# Tuning an antibody Fv against a GIY-YIG nuclease family protein

Our target is a GIY-YIG nuclease family protein from Spirochaetales, possibly a single domain of it: MDYGISVQEKGEAVHYSIRWSPLELAERWSINAKVPAVAGVYEIYWMDDHNHLRMLSVGQTHYGGLRSEIRRLTDPELITDTKTKKTLEEQEIWFRYCPSHSPEIMADVVWYFKKTYFPENPGVEHSGRYRKIYMNESAPDKLIWVP

Our starting binder is an antibody Fv: VH: EVQLVQSGPELKKPGASVKVSCKASGYSFKELILNWVRQAPGQGLEWMGWIRAYRNKPTYADDFKGRFVFSLDTSVSTAYLQISSLKAEDTAVYYCERIFNYYNWGQGTLVTVSS VL: DIQVTQSPSSLSASVGDRVTITCITSTDIYKVLNWYQQKPGKVPKLLISGASFLLPGVPSRFSGSGSGTDFTLTISSLQPEDVATYYCLQAYGKVYTFGQGTKVEIK

Modelled complex:
């Protein structure tokens, strides 16, 4: 099953279709075995006491790769921010990813999701190539969104 | 894909105990989150609580705190519902339901409590 | 605990009719509400999660809408195989709550 991002340009707009990996528990040993060492986009969540996923991080990695970046972002010993470190230590951490080799596609995708999860301060720019970005998501049929 | 297979029907007397099993076959037992749901004859669905396989952490609805205990055995990929001090009003079908990532139901276990 | 009021408790309609079932919650649950179908003698089945997301294999005549405290399940054109009891479930709170159910029958 291929995870990835496909592109359909329509005039000044782009339609991305992203096929995510399944959500998985962030266990240090299993990340090394399961996550490919390639460029891509990722989402890191923590699960609250009501079984709701809360966004902890969404981003891209180009040079370092998904395996190294997800490992780093989920290891509390590697995190200096006190609040994030406490969350990583105390909560169930889940992640998913999508390989991509295009910095421009990754920038557009991360920008789209940053606006979704952090609308007040997304903190990133899109590639500037399109006037409008549309996003269609898919995951294995077993994946259900929780707000 | 995960399948949930529950233990067979039980006929018990008041005051006895019963242990209903819910075996998860397939991938990633540790990633399972399970609801337990009760349905008395002719009645609606009643949420009893949930348990996360990761950290083995149960939560119970108020009406099910006490005599109802959720547990797990990771070695055989099985969740359990134990009901002690059975009462006639415990007569019901008991379901386990996988939630999160993928949704499906066990086939249900009828527990009948009769003198 | 978050209370859920489901209405109607039963309804009877003709094949082809539009059917609407409503759940109202005692507090804002955003979109964290599921809809289940239970056909006679069968185990329940999830139709809709997150107020509006149809699960794979669910016919497109089913739709869900709502946010906050008011939620609706709609069957656009009732079919004979839709005879069932329908339940909503709020899953926002620490403890979850089913609606009491709506029994749907054909006239």

Numbering runs sequentially along each chain, with no antibody scheme. Binder residues carry a VH or VL label, and unlabelled residues belong to the target. Every structure and binding outcome here comes from computational prediction, and none has been measured.

Let's look at the site. VH covers a hydrophobic patch formed by Leu23, Leu25, Met47, Leu53 and Trp94, and pairs positive side chains with Glu27, Asp49 and Glu92. Both chains meet the turn from Asp48 to His52, where the third loop of VL makes hydrogen bonds. We compare each variant with the best design so far, which we call the parent.

## 1. VH Lys30Asn + VH Arg52Leu + VH Asn101Met

VH Lys30 forms a salt bridge with Glu27, and VH Asn101 hydrogen-bonds to the Leu23 backbone. VH Arg52 packs against Met47, pairs with Glu92, and hydrogen-bonds to Asn51 and the Asp48 backbone.

When these substitutions enter the parent, predicted binding is greatly weakened, so we keep the starting design. The variant has no reliable docked structure to inspect. Leucine cannot supply the arginine's charge or hydrogen bonds, which makes that change a natural suspect, but we cannot separate the three.

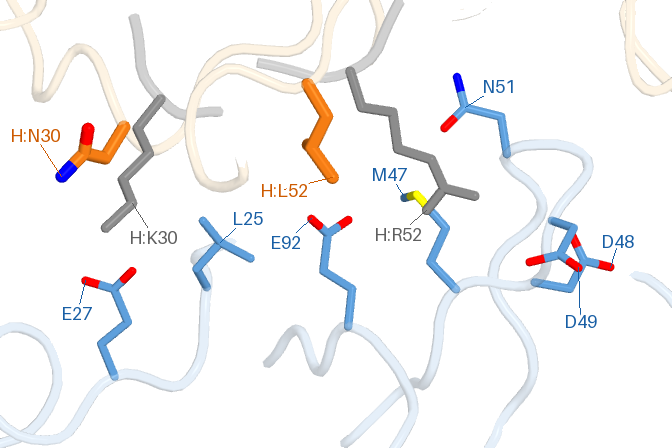
VH Arg52Leu and VH Lys30Asn near Glu27, Met47, Asn51 and Glu92, with old side chains gray, new ones orange and target residues blue. These views use one predicted model apiece and draw its polar contacts as dashes; the description keeps to bonds found in a majority of the models.

## 2. VH Trp50Ser + VL Tyr92Asn

VH Trp50 rests against Asn51. VL Tyr92 lies on His52, and its backbone hydrogen-bonds to His50 and His52.

The binding outlook is likely neutral, and the parent stays. VH Ser50 now hydrogen-bonds to Asn51 and VH Arg52 packs against it, while VL Tyr96 loses its bond there. VL Asn92 only grazes His52. Gains and losses may roughly cancel.

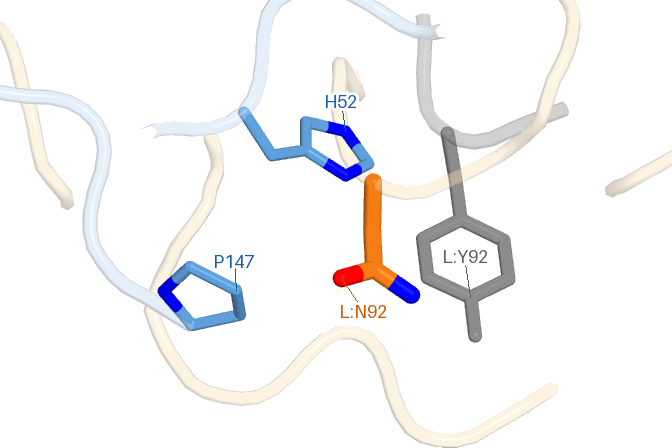
VL Tyr92Asn, with His52 and Pro147.

## 3. VL Leu55Met

VL Leu55, in the second loop of its chain, has no lasting contact with the target.

With the parent as our baseline, methionine keeps predicted affinity about level, and we leave it behind. It makes no lasting contact either, so one hydrophobic side chain seems to serve as well as the other. The bond from VH Asn101 to Leu23 disappears at little apparent cost.

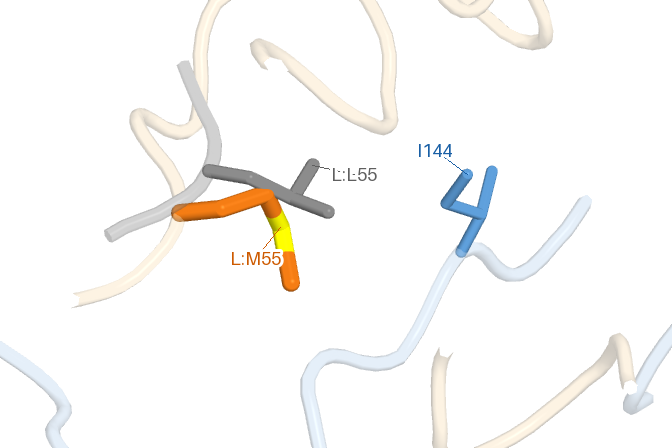
VL Leu55Met, with Ile144.

## 4. VL Tyr92Phe

We return to VL Tyr92, with its ring on His52 and its backbone bonded to His50 and His52.

With phenylalanine here, affinity will probably stay put, so the parent is unchanged. The new residue preserves those contacts and also reaches Val146. The hydroxyl looks dispensable, as we might expect when the hydrogen bonds come from the main chain.

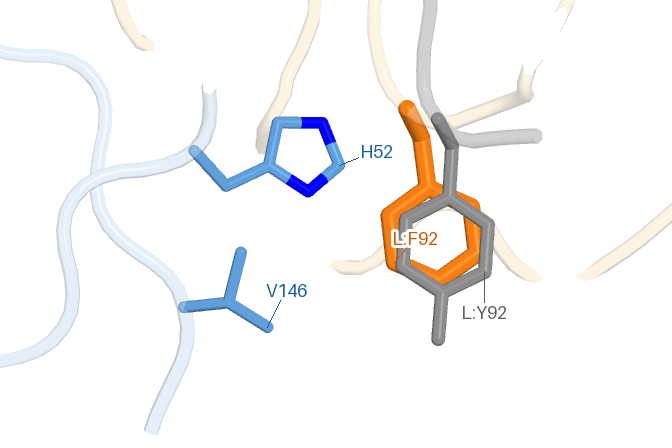
VL Tyr92Phe, with His52 and Val146.

## 5. VL Val32Phe + VL Ser52Asp

VL Val32 just brushes His52, and VL Ser52 has no persistent target contact.

When this pair is introduced, predicted binding improves, and the variant becomes our parent. VL Phe32 packs against His52, Ile144 and Val146, while VL Asp52 lightly touches Lys142. The larger ring plausibly fills space that valine leaves open, linking the turn to the target's hydrophobic tail. Because the substitutions arrive together, neither can claim the gain alone.

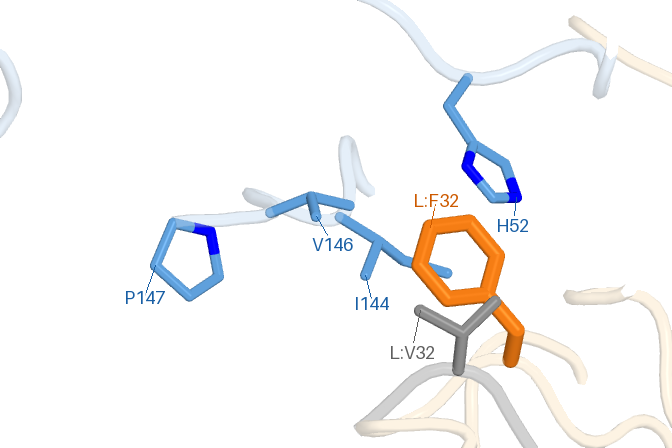
VL Val32Phe, with His52, Ile144, Val146 and Pro147.

## 6. VL Gly93Lys

VL Gly93 sits in the third loop and makes only glancing contact with His50.

The outlook for binding is strongly negative, and we keep the parent. Lysine also barely reaches His50, so the contacts do not explain the drop. Glycine allows backbone angles that other residues resist, and the loop, with its present neighbours, may need that freedom.

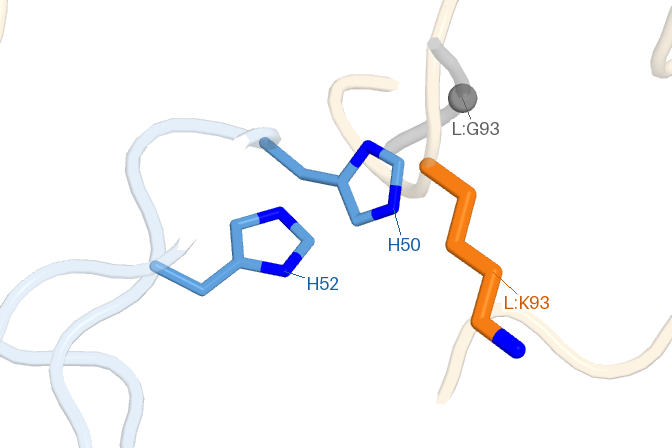
VL Gly93Lys, with His50 and His52.

## 7. VH Asn101Gln

In the current parent, VH Asn101 hydrogen-bonds to the Leu23 backbone and uses its own backbone to bond with Asp141.

Against that baseline, glutamine raises predicted affinity, and we carry it forward. It keeps the Leu23 bond, gives up the one to Asp141, and packs against Pro22, Leu23 and Pro140. Meanwhile, VL Ser49 hydrogen-bonds to Asp141 and VL Phe53 packs against it. The extra methylene probably lets the side chain lie between two target loops while its amide stays satisfied.

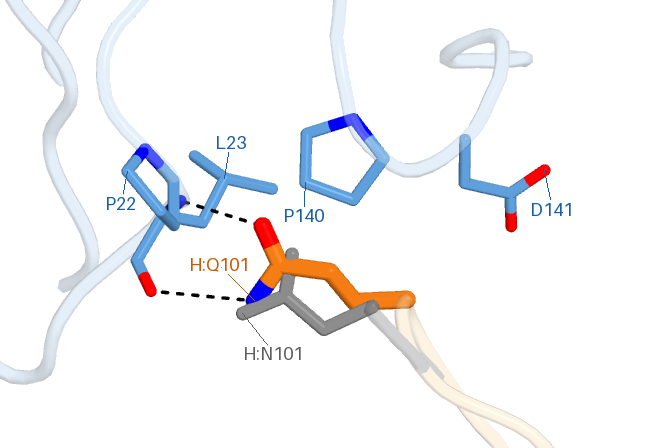
VH Asn101Gln, with Pro22, Leu23, Pro140 and Asp141.

## 8. VL Gly93Lys + VL Lys94Asn + VL Val95Pro

Here three neighbours change together. VL Gly93 grazes His50, VL Lys94 packs against it, and VL Val95 makes no sustained target contact.

With these substitutions, affinity will probably increase, and all three join the parent. VL Lys93 now packs against His50. So does VL Asn94, which also hydrogen-bonds to His50 and to the Asp49 backbone. VL Pro95 stays clear of the target.

Notice that the same lysine, on its own, is predicted to be very harmful. Proline may set a loop shape that accommodates it, or replacing VL Lys94 may avoid adjacent positive charges. The gain belongs to the combination.

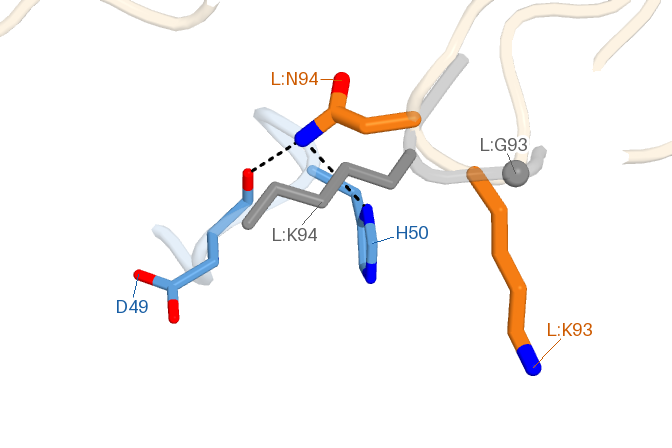
VL Lys94Asn and VL Gly93Lys, with Asp49 and His50.

## 9. VH Leu32Ala

VH Leu32 has no stable target contact, although its neighbour VH Glu31 bonds to the Leu25 backbone.

When alanine goes in, modelled binding weakens, and the parent stands. Alanine does not engage the target either, but VH Glu31 loses that bond, and VH Gln101 shifts from Pro22 and Leu23 toward Trp94 and Asp141. We can infer that leucine supports the binding loops from behind.

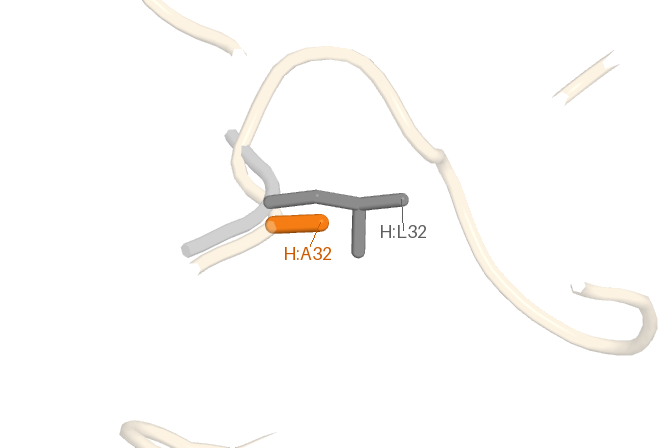
VH Leu32Ala, with no target residue close enough to be drawn.

## 10. VL Tyr30Arg + VL Phe53Asn

Both aromatics lie against the target's tail: VL Tyr30 on Val146 and Pro147, and VL Phe53 on Asp141 and Lys142.

The binding outlook is likely negative, so neither substitution is kept. VL Arg30 retains only Pro147, and VL Asn53 scarcely touches Ile144. Across the interface, VH Phe100 loses Leu23 and VH Gln101 loses Pro22. Broad rings seem to cover this tail better than the polar replacements, though we cannot divide the cost between them.

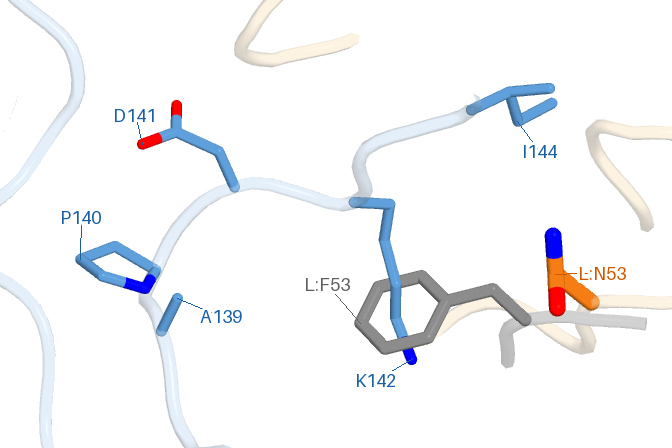
VL Phe53Asn, with Pro140, Asp141, Lys142 and Ile144.

## 11. VL Leu55Glu

We revisit VL Leu55, which still makes no regular contact with the target.

Relative to the parent, glutamate lowers predicted affinity and is dropped. It does form a salt bridge with Lys142, but VH Phe100 loses Leu23, and VH Gln101 leaves Pro22 and Leu23 for Trp94 and Asp141. Since methionine is tolerated, this position may need a hydrophobic side chain to keep the third VH loop seated. The new ion pair apparently cannot repay the lost packing.

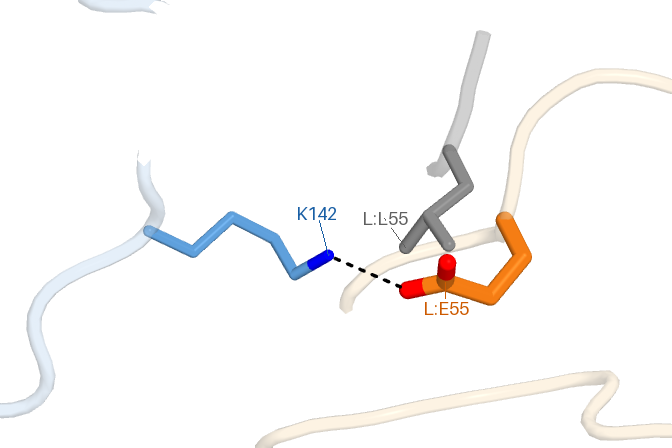
VL Leu55Glu, with Lys142.

## 12. VH Phe100Met + VH Gln101Asn + VL Lys93Gly

VH Phe100 sits among Leu23, Met47, Leu53 and Trp94. VH Gln101 packs against Pro22, Leu23 and Pro140, and VL Lys93 against His50.

With these changes, affinity will probably fall sharply, and we retain the parent. VH Met100 misses Leu53, VH Asn101 misses Pro140, and VL Gly93 hardly meets His50. VL Ser49 loses its bond to Asp141, and VL Asn94 its backbone bond to His50. Each replacement is smaller or slimmer, so looser packing in several places is a reasonable explanation.

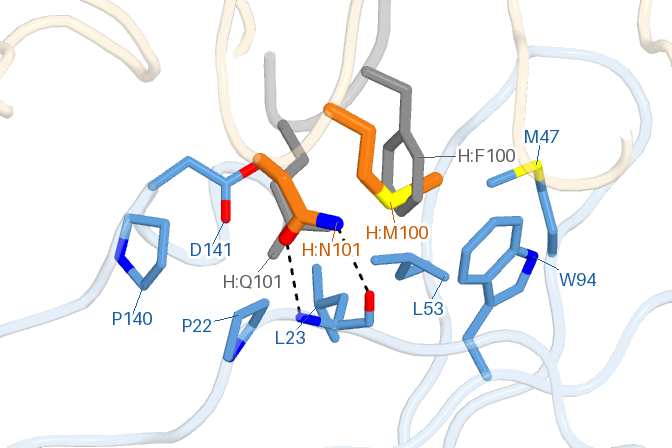
VH Phe100Met and VH Gln101Asn, with Pro22, Leu23, Met47, Leu53, Trp94 and Pro140.

## 13. VH Gln101Asn + VL Asn94Leu

VH Gln101 spans Pro22, Leu23 and Pro140, while VL Asn94 hydrogen-bonds to His50 and the Asp49 backbone.

When both are replaced, predicted binding is much weaker, and the variant is set aside. VH Asn101 holds only Leu23. VL Leu94 keeps its packing and backbone bond to His50, but its side chain cannot hydrogen-bond. VL Tyr96 also loses its bond to Asn51. Shorter reach on one side and lost polar contacts on the other probably both contribute.

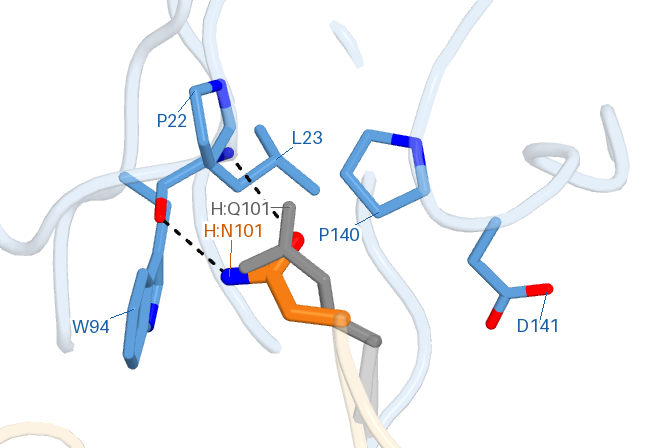
VH Gln101Asn, with Pro22, Leu23, Pro140 and Asp141.

## 14. VH Tyr54Arg + VL Tyr96Ser

VH Tyr54 lies across Leu25, Glu27 and Glu92. VL Tyr96 hydrogen-bonds to Asn51 and the His50 backbone.

For this pair the outlook is likely unfavorable, and the parent remains. VH Arg54 packs against Leu25 and Glu92 but loses Glu27, and forms no salt bridge despite those acidic neighbours. VL Ser96 loses touch with the target, presumably because its hydroxyl cannot reach as far. Either change could account for the decline.

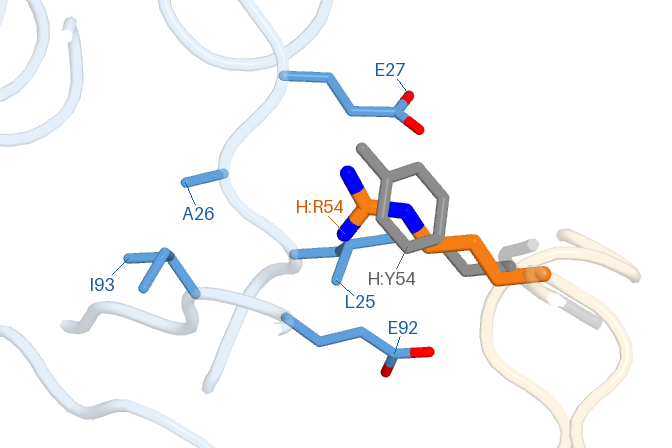
VH Tyr54Arg, with Leu25, Glu27 and Glu92.

## 15. VL Phe32Leu + VL Lys93Arg

VL Phe32 packs against His52, Ile144 and Val146, and VL Lys93 against His50.

Compared with the parent, these conservative substitutions lower predicted affinity, so we discard them. Both new residues keep the same partners, and the local contacts offer no clear explanation. Farther away, VH Gln101 loses its packing on Pro22, Leu23 and Pro140 and bonds to Asp141. A change in side-chain shape may subtly reseat the whole Fv.

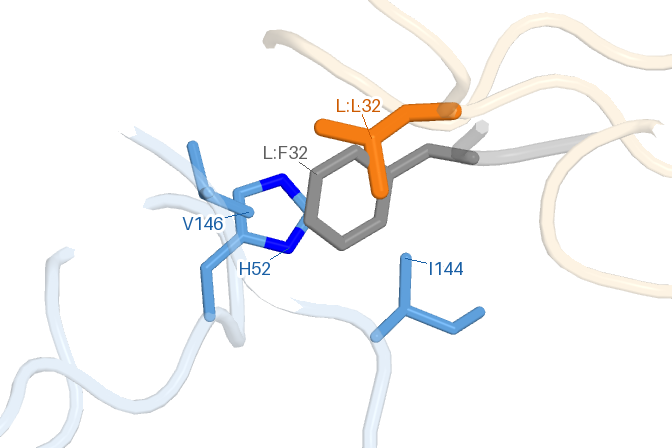
VL Phe32Leu, with His52, Ile144 and Val146.

## 16. VH Ser28Asp

VH Ser28, in the first loop of its chain, has no consistent target contact.

With aspartate here, affinity will probably hold steady, and we keep the parent. A salt bridge forms with Lys34, in a target helix. Such a peripheral pair may gain little over leaving both charges in water.

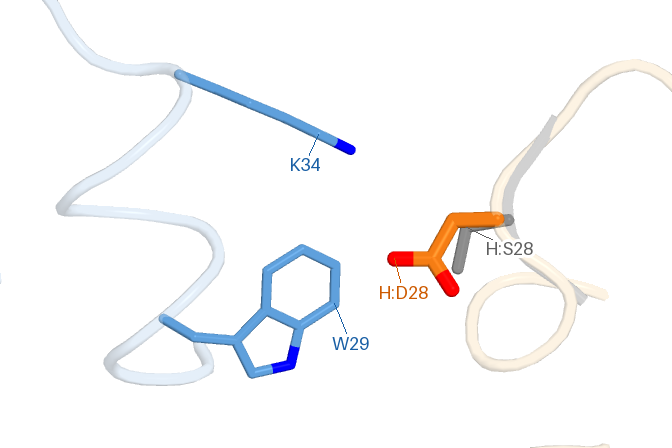
VH Ser28Asp, with Trp29 and Lys34.

## What this target wants from a binder

The best design is variant 8, which combines VH Asn101Gln with VL Val32Phe + Ser52Asp + Gly93Lys + Lys94Asn + Val95Pro. Its modelled interface is confident, and it is predicted to bind far better than the start.

Here is its sequence: VH: EVQLVQSGPELKKPGASVKVSCKASGYSFKELILNWVRQAPGQGLEWMGWIRAYRNKPTYADDFKGRFVFSLDTSVSTAYLQISSLKAEDTAVYYCERIFQYYNWGQGTLVTVSS VL: DIQVTQSPSSLSASVGDRVTITCITSTDIYKFLNWYQQKPGKVPKLLISGADFLLPGVPSRFSGSGSGTDFTLTISSLQPEDVATYYCLQAYKNPYTFGQGTKVEIK

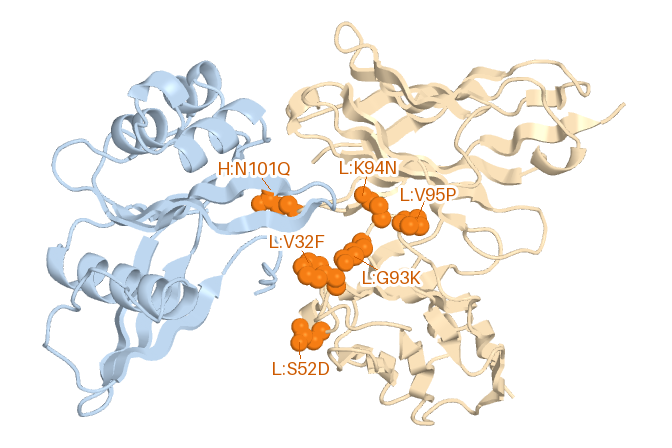
The final complex, with the target pale blue, the binder pale orange and side chains that differ from the start as orange spheres.

The predictions favor a binder that covers three regions. On the hydrophobic patch, they favor an aromatic at VH 100 and glutamine at VH 101, long enough to reach Pro22 and Pro140 while bonding to the Leu23 backbone. VH Tyr54 covers the edge at Leu25.

At the Asp48 to His52 turn, they favor well-placed hydrogen bonding from VH Arg52, VL Asn94 and VL Tyr96, with the arginine also pairing with Glu92. VL Lys93, Asn94 and Pro95 are best treated as a unit, while VH 50 and VL 92 appear more forgiving.

Along the tail from Asp141 to Pro147, they favor aromatic rings at VL 30, 32 and 53. In the final model, VL Asp52 also forms a salt bridge with Lys142. Many of these preferences come from combined substitutions, so individual contributions remain uncertain.

Finally, the predictions argue against shrinking the main packing residues, placing lysine at VL 93 without its accompanying changes, or removing hydrophobic support at VH 32 and VL 55. They give us little reason to chase a new salt bridge at the rim, especially if it pulls VH Gln101 away from Pro22 and Leu23.